A glutamate on one of the target's helices sits at the meeting point of this site, with loops from both antibody chains closing around it. The target is a bacterial SIS domain-containing protein, and the binder is an antibody Fv. All structures and binding effects here are computed judgements from a structure prediction model, not measurements.

Target sequence: MREQTQDLIDEKQLERIAQLIEGADRVYFFGTGSSGLVAREMKLRFMRLGVVCEALTDQDGFAWTTSIMDENCLVLGFSLSGTTPSILDSLLDAKEMGAKTVLFTSVPNKDSQTYTETVLVATHSQSSYIQRISAQLPMLFFIDLIYAYFLEINRESKEKIFNSYWENKKLNGYRRQKRVRKS

Starting design: VH: EVQLLESGGGLVQPGGSLRLSCAASGFDFDNFWLAWVRQAPGKGLEWVSRISDSAGRTHYADSVKGRFTISRDNSKNTLYLQMNSLRAEDTAVYYCAGQAPYDPEEGKWNAPGLFAHWGQGTLVTVSS VL: DIQMTQSPSSLSASVGDRVTITCRASQSIYKKLAWYQQKPGKAPKLLIYKASTLQTGVPSRFSGSGSGTEFSLTISGLQPDDFATYYCQQRQSFLLTFGQGTKVEIK

Predicted structure:
Amino acid sequence: MREQTQDLIDEKQLERIAQLIEGADRVYFFGTGSSGLVAREMKLRFMRLGVVCEALTDQDGFAWTTSIMDENCLVLGFSLSGTTPSILDSLLDAKEMGAKTVLFTSVPNKDSQTYTETVLVATHSQSSYIQRISAQLPMLFFIDLIYAYFLEINRESKEKIFNSYWENKKLNGYRRQKRVRKS
Amino acid sequence: EVQLLESGGGLVQPGGSLRLSCAASGFDFDNFWLAWVRQAPGKGLEWVSRISDSAGRTHYADSVKGRFTISRDNSKNTLYLQMNSLRAEDTAVYYCAGQAPYDPEEGKWNAPGLFAHWGQGTLVTVSS
Amino acid sequence: DIQMTQSPSSLSASVGDRVTITCRASQSIYKKLAWYQQKPGKAPKLLIYKASTLQTGVPSRFSGSGSGTEFSLTISGLQPDDFATYYCQQRQSFLLTFGQGTKVEIK
Repeated sequence: MREQTQDLIDEKQLERIAQLIEGADRVYFFGTGSSGLVAREMKLRFMRLGVVCEALTDQDGFAWTTSIMDENCLVLGFSLSGTTPSILDSLLDAKEMGAKTVLFTSVPNKDSQTYTETVLVATHSQSSYIQRISAQLPMLFFIDLIYAYFLEINRESKEKIFNSYWENKKLNGYRRQKRVRKS
Repeated sequence: EVQLLESGGGLVQPGGSLRLSCAASGFDFDNFWLAWVRQAPGKGLEWVSRISDSAGRTHYADSVKGRFTISRDNSKNTLYLQMNSLRAEDTAVYYCAGQAPYDPEEGKWNAPGLFAHWGQGTLVTVSS
Repeated sequence: DIQMTQSPSSLSASVGDRVTITCRASQSIYKKLAWYQQKPGKAPKLLIYKASTLQTGVPSRFSGSGSGTEFSLTISGLQPDDFATYYCQQRQSFLLTFGQGTKVEIK
């Protein structure tokens, strides 16, 4: 039986994650290797909207950050394989500190219901992927959706925060350099 | 309503063993973080051991490590403490205590390692 | 282990008084401190968590403050029902510890 059942993006889940980001005092993005790029991108996107957040990309960073967490913290971990020990162990440690935890993975495991949310990053053609470059693109797509939902929560306030950054740069005489004509 | 009821306390000789039970009701037992806290007569509170809601994580105070074993049977909604090689200084009232990680009625997350719910305690006396 | 030291070990006060109990941690526990009340012959009761957040159902005359290594519990307008022993407890470590307790006696 060929089944065309494809897991559609669970927009209600992504909206819940946006609400978790809104409600957190501090947000942490954990990712190693190429998932570290995803973690850093999330930091850049959300900090411009006033989120107090940080991206950590190695085991020492995960351990130090986890030691200061509490129930007002949110951790988003990226393990596409679902088997990255430093990510999985750090999410469990964060949970034991009281933090809410979100795992992004293409392979759910028996512990998936342990986290506040487990996001299935659907790539149903993993075996046909000759180049590994596309593995991170689905995560970036989910980031875009979460960002869009997050922006709609108190949109006016977030736009004010974003705009005040540009207003300050403009008042300081900041202007774009003419890089193309530079000798 | 969350209710915790300890049992299995009693008089035991030094070097002996006891198993304490804590019967739980009024909540989703599988999601509770559970612990044992003891209080020697006329003394303060001492945390003994804790067990996670999942993943089987356990932690022990140094004073009991290697002698006591915490466990849970989710099919029976029961927490256990197996106490071996008992000593006179283990004489205490033993409390079962815990916290749900999420409270859906109040819509809030609760910290692990907080004890919002307590049993009545069961007395363990280690004496010749 | 993180040691928790309470002061004073006991105190006597009159109804209506303001009393303050302190708790010191041997290392920073940030705001991961709880306060418990225990009456004779009863199990402890959670009063405050996160250093300053009142547990549901706890009277507003109880308040907590502090962060890092120094914390306090204040009872404003002491009532007869507040005669009890009070304990602080840290949860920064997975190895939990309580303070030794402070007994509050009503004159």

Numbering runs sequentially along each chain, without an antibody scheme. That glutamate is target E96, in a largely acidic patch that also includes D70, E71 and D93. Each step modifies the working design, the best one so far.

## Step 1: heavy 111

Changing A to T at position 111 in heavy CDR-H3 is predicted to impair binding severely. The alanine only grazes target E71, and the variant cannot be placed reliably, so the contacts do not explain such a large loss in this background. Alanine stays.

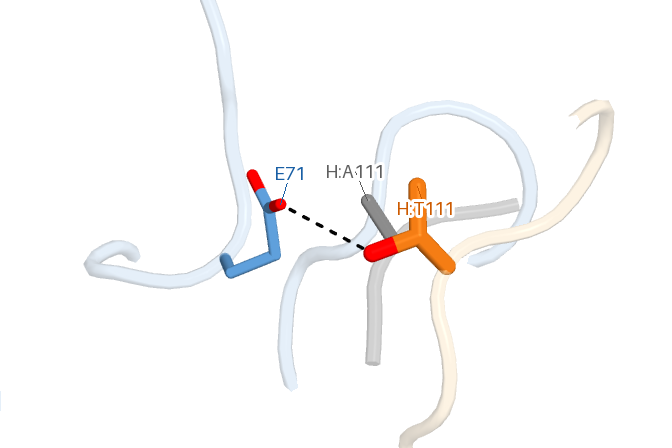
Heavy A to T at position 111 beside target E71, with the old side chain gray, the new one orange and the target's residues blue. Throughout, dashed lines are the polar contacts of just the one model drawn; the description keeps to bonds found in a majority of the models.

## Step 2: heavy 111 and light 94

With A to S at heavy position 111 and F to Y at light position 94, the modelled interface deteriorates sharply. Light F94, in CDR-L3, lies against target E96 and M97. An added hydroxyl might be hard to accommodate there, but the variant has no dependable pose and either substitution could be responsible. Neither is kept.

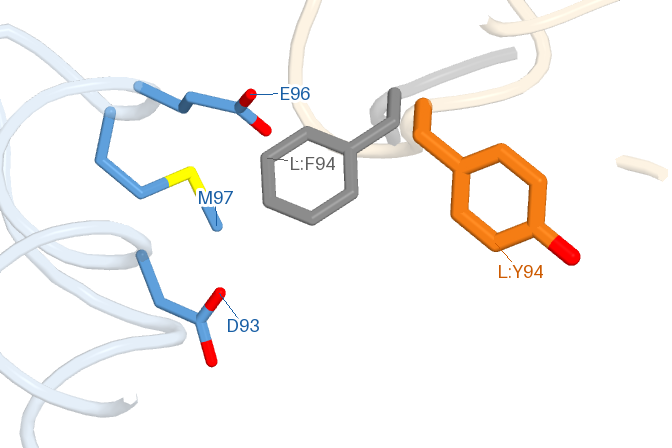
Light F to Y at position 94, overlaid on the earlier pose near target D93, E96 and M97.

## Step 3: heavy 112

Predicted binding is far weaker after P to Y at heavy position 112. This CDR-H3 proline nestles against target E96, M97 and G98, where the helix ends. Tyrosine is bulkier and releases proline's backbone restraint, either of which could explain why no convincing complex emerges. Proline remains.

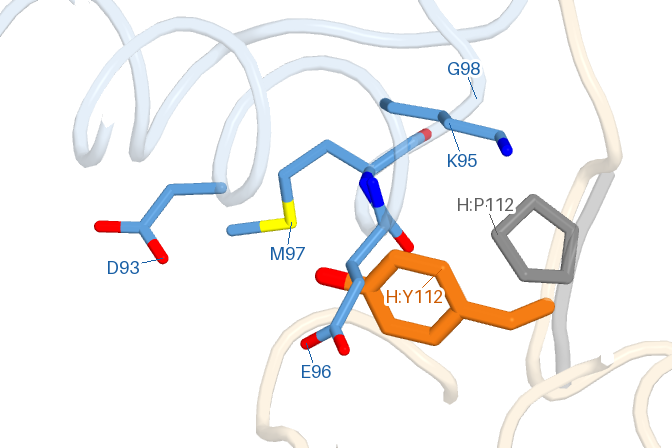
Heavy P to Y at position 112, superimposed on the earlier pose by target E96, M97 and G98.

## Step 4: heavy 109 and light 94

Pairing W to Y at heavy position 109 with F to R at light position 94 is predicted to be harmful. Heavy W109, in CDR-H3, rests on target K100 and T116. Arginine at light 94 might seem a natural partner for target E96, but probably replaces the ring poorly against M97. With the pose uncertain, the two effects cannot be separated, and both substitutions are dropped.

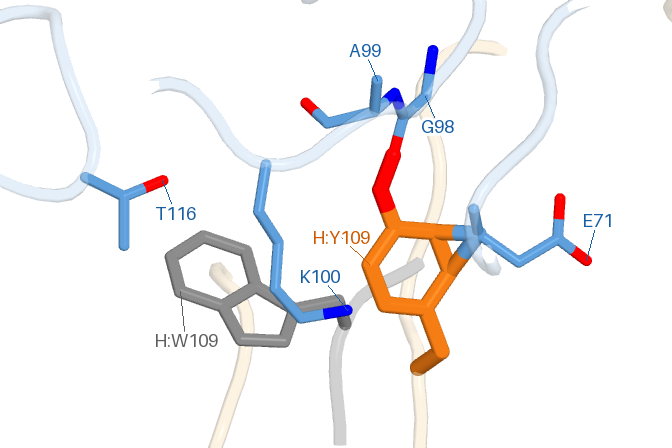
Heavy W to Y at position 109, with target E71, K100 and T116.

## Step 5: heavy 33 and 50

The heavy chain takes W to V at position 33 and R to N at position 50, and the modelled interface deteriorates. W33 in CDR-H1 leans on target K95, while R50 in CDR-H2 just reaches target E96. Less packing surface and less positive charge are both plausible causes, though there is no reliable pose to check. The working design is unchanged.

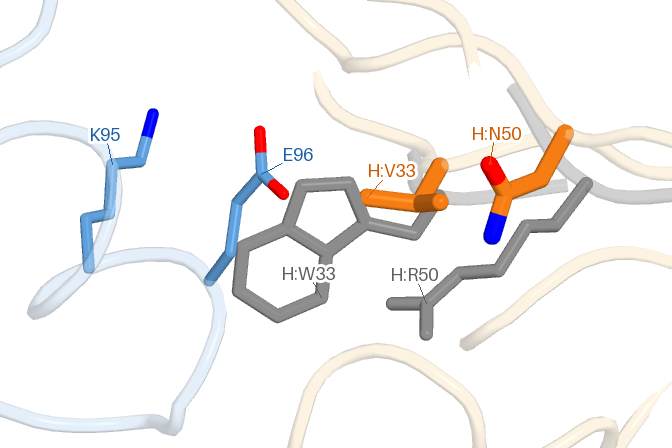
Heavy W to V at position 33 and R to N at position 50, near target K95 and E96.

## Step 6: heavy 52 and light 94

Together, S to G at heavy position 52 and F to E at light position 94 are predicted to impair binding greatly. Heavy S52 only brushes target E96, though glycine could loosen CDR-H2. Glutamate at light 94 would exchange aromatic packing for a negative charge beside that same acid. The variant finds no clear placement and is set aside.

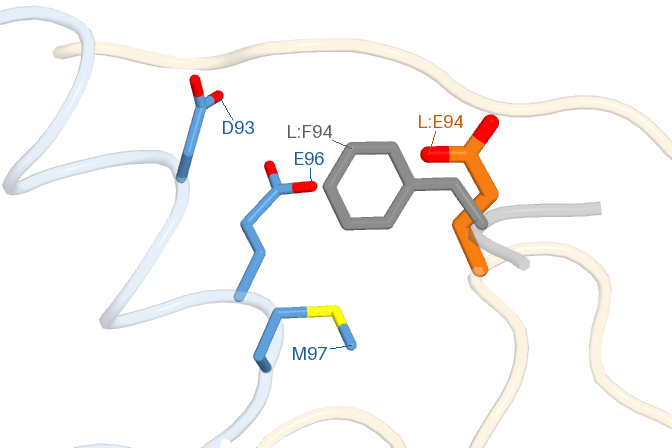
Light F to E at position 94, facing target D93, E96 and M97.

## Step 7: heavy 57 and light 92

After R to N at heavy position 57 and Q to S at light position 92, predicted binding is much weaker. Heavy R57 lies along target L92 and forms salt bridges with D93 and E96, while light Q92 hydrogen-bonds to the backbone of target S67. The new geometry is unresolved, but both replacements probably fall short of those partners, and asparagine has no charge to offer. Both originals stay.

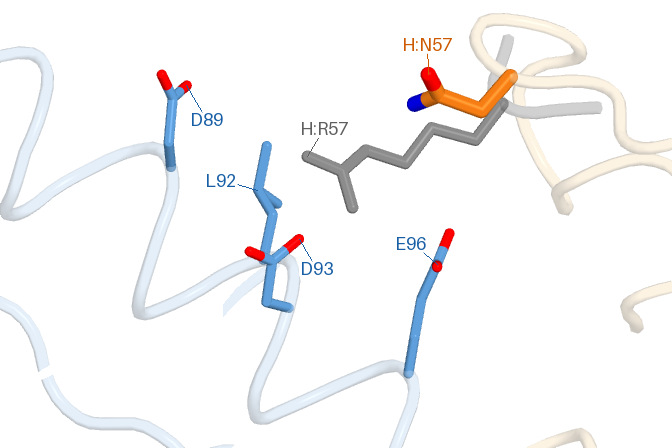
Heavy R to N at position 57, laid over the earlier pose with target D89, L92, D93 and E96.

## Step 8: light 50

Substituting K to R at light position 50 is predicted to be harmful. This CDR-L2 lysine sits against target E71. Since the charge is preserved, the broader guanidinium group may simply fit less well, although no trustworthy pose confirms it. Lysine is retained.

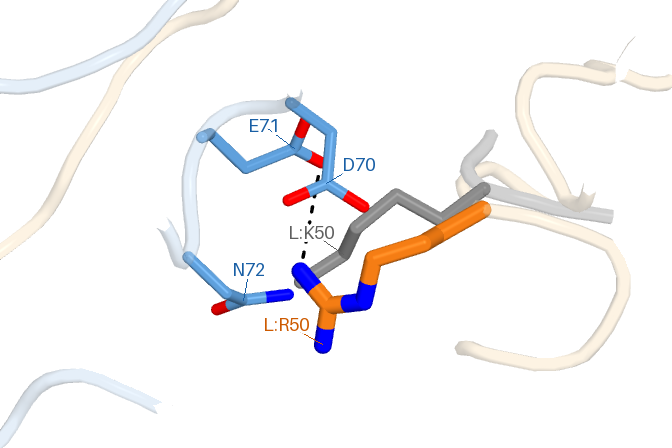
Light K to R at position 50, alongside target D70, E71 and N72.

## Step 9: heavy 111 and light 30

With A to R at heavy position 111 and Y to E at light position 30, the modelled interface deteriorates badly. Light Y30, in CDR-L1, covers target I68, a hydrophobic contact that glutamate would serve poorly. Arginine might also crowd CDR-H3 despite complementing target E71. The variant's placement is too uncertain to decide, and it is discarded.

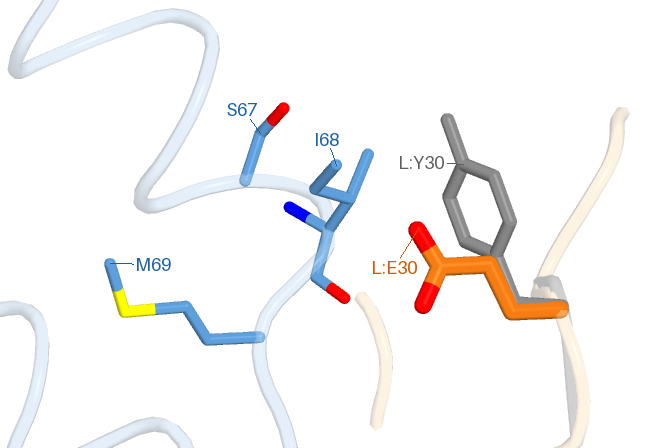
Light Y to E at position 30, mapped onto the earlier pose beside target S67, I68 and M69.

## Step 10: heavy 33 and 109

Combining W to V at heavy position 33 with W to Q at heavy position 109 is predicted to be harmless, without a clear gain. Valine loses touch with target K95, glutamine contacts target E71 in place of K100 and T116, and heavy P112 slips off target M97. Neither tryptophan appears essential, which casts suspicion on the loss of heavy R50 in step 5. The working design stays as it is.

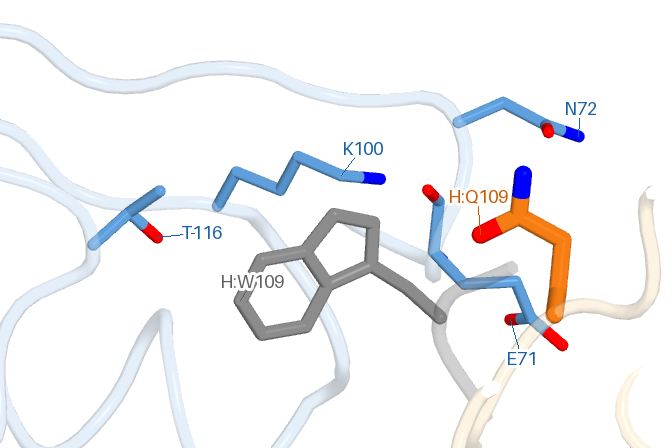
Heavy W to Q at position 109, among target E71, N72, K100 and T116.

## Step 11: heavy 50 and 59

In heavy CDR-H2, R to K at position 50 and H to N at position 59 make predicted binding weaker. Both original residues only skim target E96, and the variant lacks a settled pose, so direct contacts explain little. They may help shape the surroundings of that glutamate. Neither substitution goes forward.

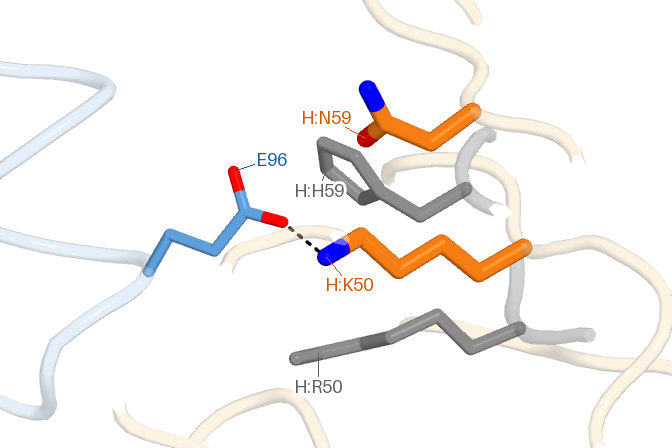
Heavy R to K at position 50 and H to N at position 59, around target E96.

## Step 12: heavy 55

With A to P at heavy position 55, the modelled interface improves. Alanine makes no lasting contact, whereas proline fits against target L92 and D111. Its neighbours gain hydrogen bonds too, from the heavy S54 backbone to target T114 and from heavy R57 to the backbone of target L92. Proline probably steadies CDR-H2 in a useful shape while adding surface. It joins the working design.

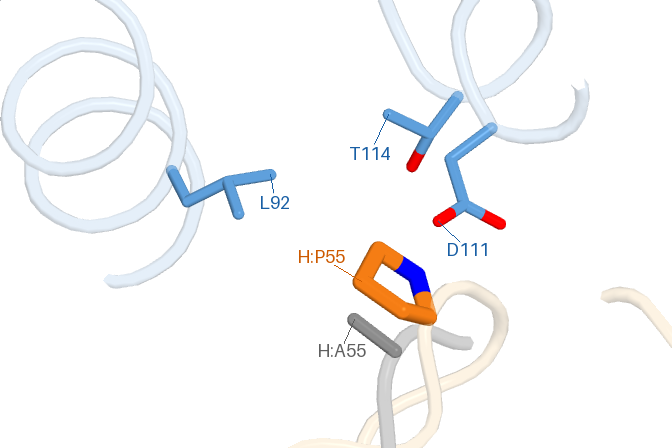
Heavy A to P at position 55, with target L92, D111 and T114.

## Step 13: heavy 33 and 52

Making W to Y at heavy position 33 and S to T at heavy position 52 is predicted to be helpful. Tyrosine keeps the contact with target K95, and threonine, a methyl group larger than serine, now rests on target E96. Heavy S54 gains a hydrogen bond to target D111, although heavy P112 leaves target G98. A snugger CDR-H2 may be the reason, but neither substitution is tested alone. Both are carried forward.

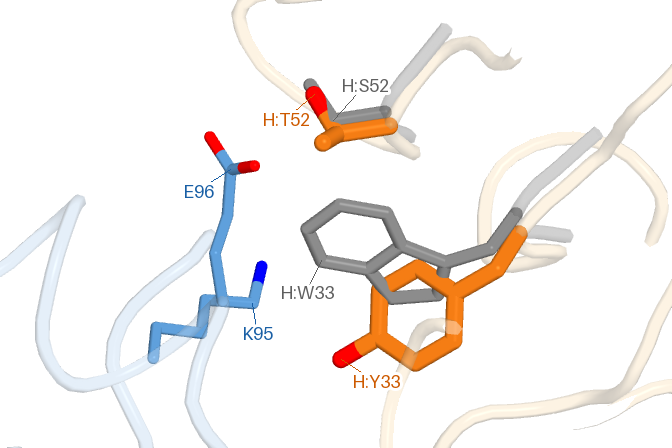
Heavy W to Y at position 33 and S to T at position 52, next to target K95 and E96.

## Step 14: heavy 53 and light 94

Introducing D to T at heavy position 53 and F to H at light position 94 leaves predicted binding far weaker. Threonine cannot reproduce the salt bridge from heavy D53 to target K95. Histidine is smaller and more polar than light F94, which by now touches target D93 as well as E96 and M97. Either loss could matter, and no credible pose distinguishes them. Both are rejected.

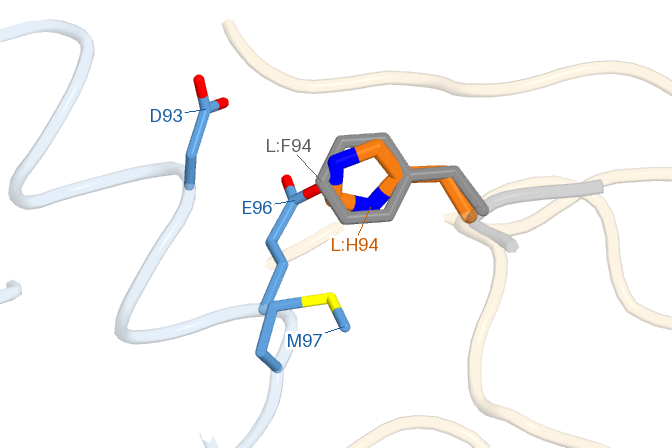
Light F to H at position 94, near target D93, E96 and M97.

## Step 15: heavy 54 and 111

The combination of S to M at heavy position 54 and A to T at heavy position 111 is predicted to improve binding. Methionine gives up serine's hydrogen bond to target D111 but stretches across D111, Q113 and T114, keeping the backbone bond to T114. Heavy 111, already against target E71, adds a hydrogen bond to it through the threonine hydroxyl. Heavy H59 also settles on target E96, and heavy P112 regains target G98.

The same threonine is predicted to be very harmful in step 1. The remodelled CDR-H2 may seat the antibody differently, or methionine may outweigh a lingering cost. Both substitutions are kept.

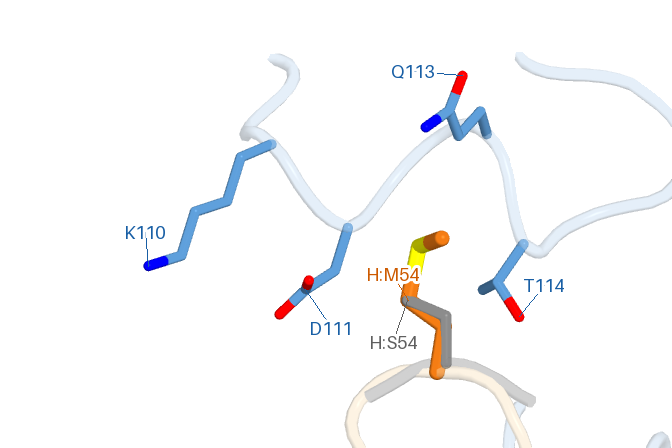
Heavy S to M at position 54, beside target K110, D111, Q113 and T114.

## The resulting design

The design from step 15 is the best overall, carrying heavy Y33, T52, M54, P55 and T111 with an unchanged light chain. Its predicted binding is far stronger than at the start, though confidence in the modelled interface is only moderate.

Final design: VH: EVQLLESGGGLVQPGGSLRLSCAASGFDFDNFYLAWVRQAPGKGLEWVSRITDMPGRTHYADSVKGRFTISRDNSKNTLYLQMNSLRAEDTAVYYCAGQAPYDPEEGKWNTPGLFAHWGQGTLVTVSS VL: DIQMTQSPSSLSASVGDRVTITCRASQSIYKKLAWYQQKPGKAPKLLIYKASTLQTGVPSRFSGSGSGTEFSLTISGLQPDDFATYYCQQRQSFLLTFGQGTKVEIK

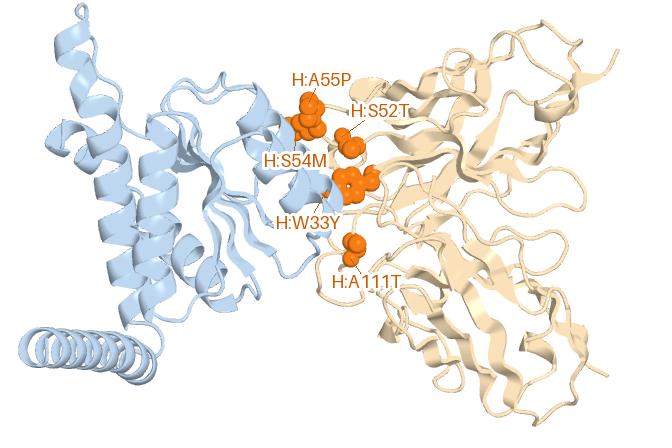
The whole final complex, with the target pale blue, the binder pale orange and side chains that differ from the start as orange spheres.

## What this target wants

The predictions favor matched charges: heavy R57 against target D93 and E96, light R91 and K50 by target E71, and heavy D53 opposite target K95. Around these, they favor a close-fitting heavy CDR-H2, with proline at 55, a long nonpolar side chain at 54, and T52 and H59 against target E96. Heavy 112 is best left as proline, and heavy 111 small, with threonine depending on context. On the light chain, aromatic Y30 and F94 cover target I68 and M97, while the long polar K32, R91 and Q92 reach the target backbone.

The predictions argue against a bulky ring at heavy 112 and even the conservative arginine at light 50. They also discourage shortening heavy R50 or R57, neutralizing heavy D53, placing acids at light 30 or 94, or otherwise replacing light F94, although those warnings all rest on paired substitutions.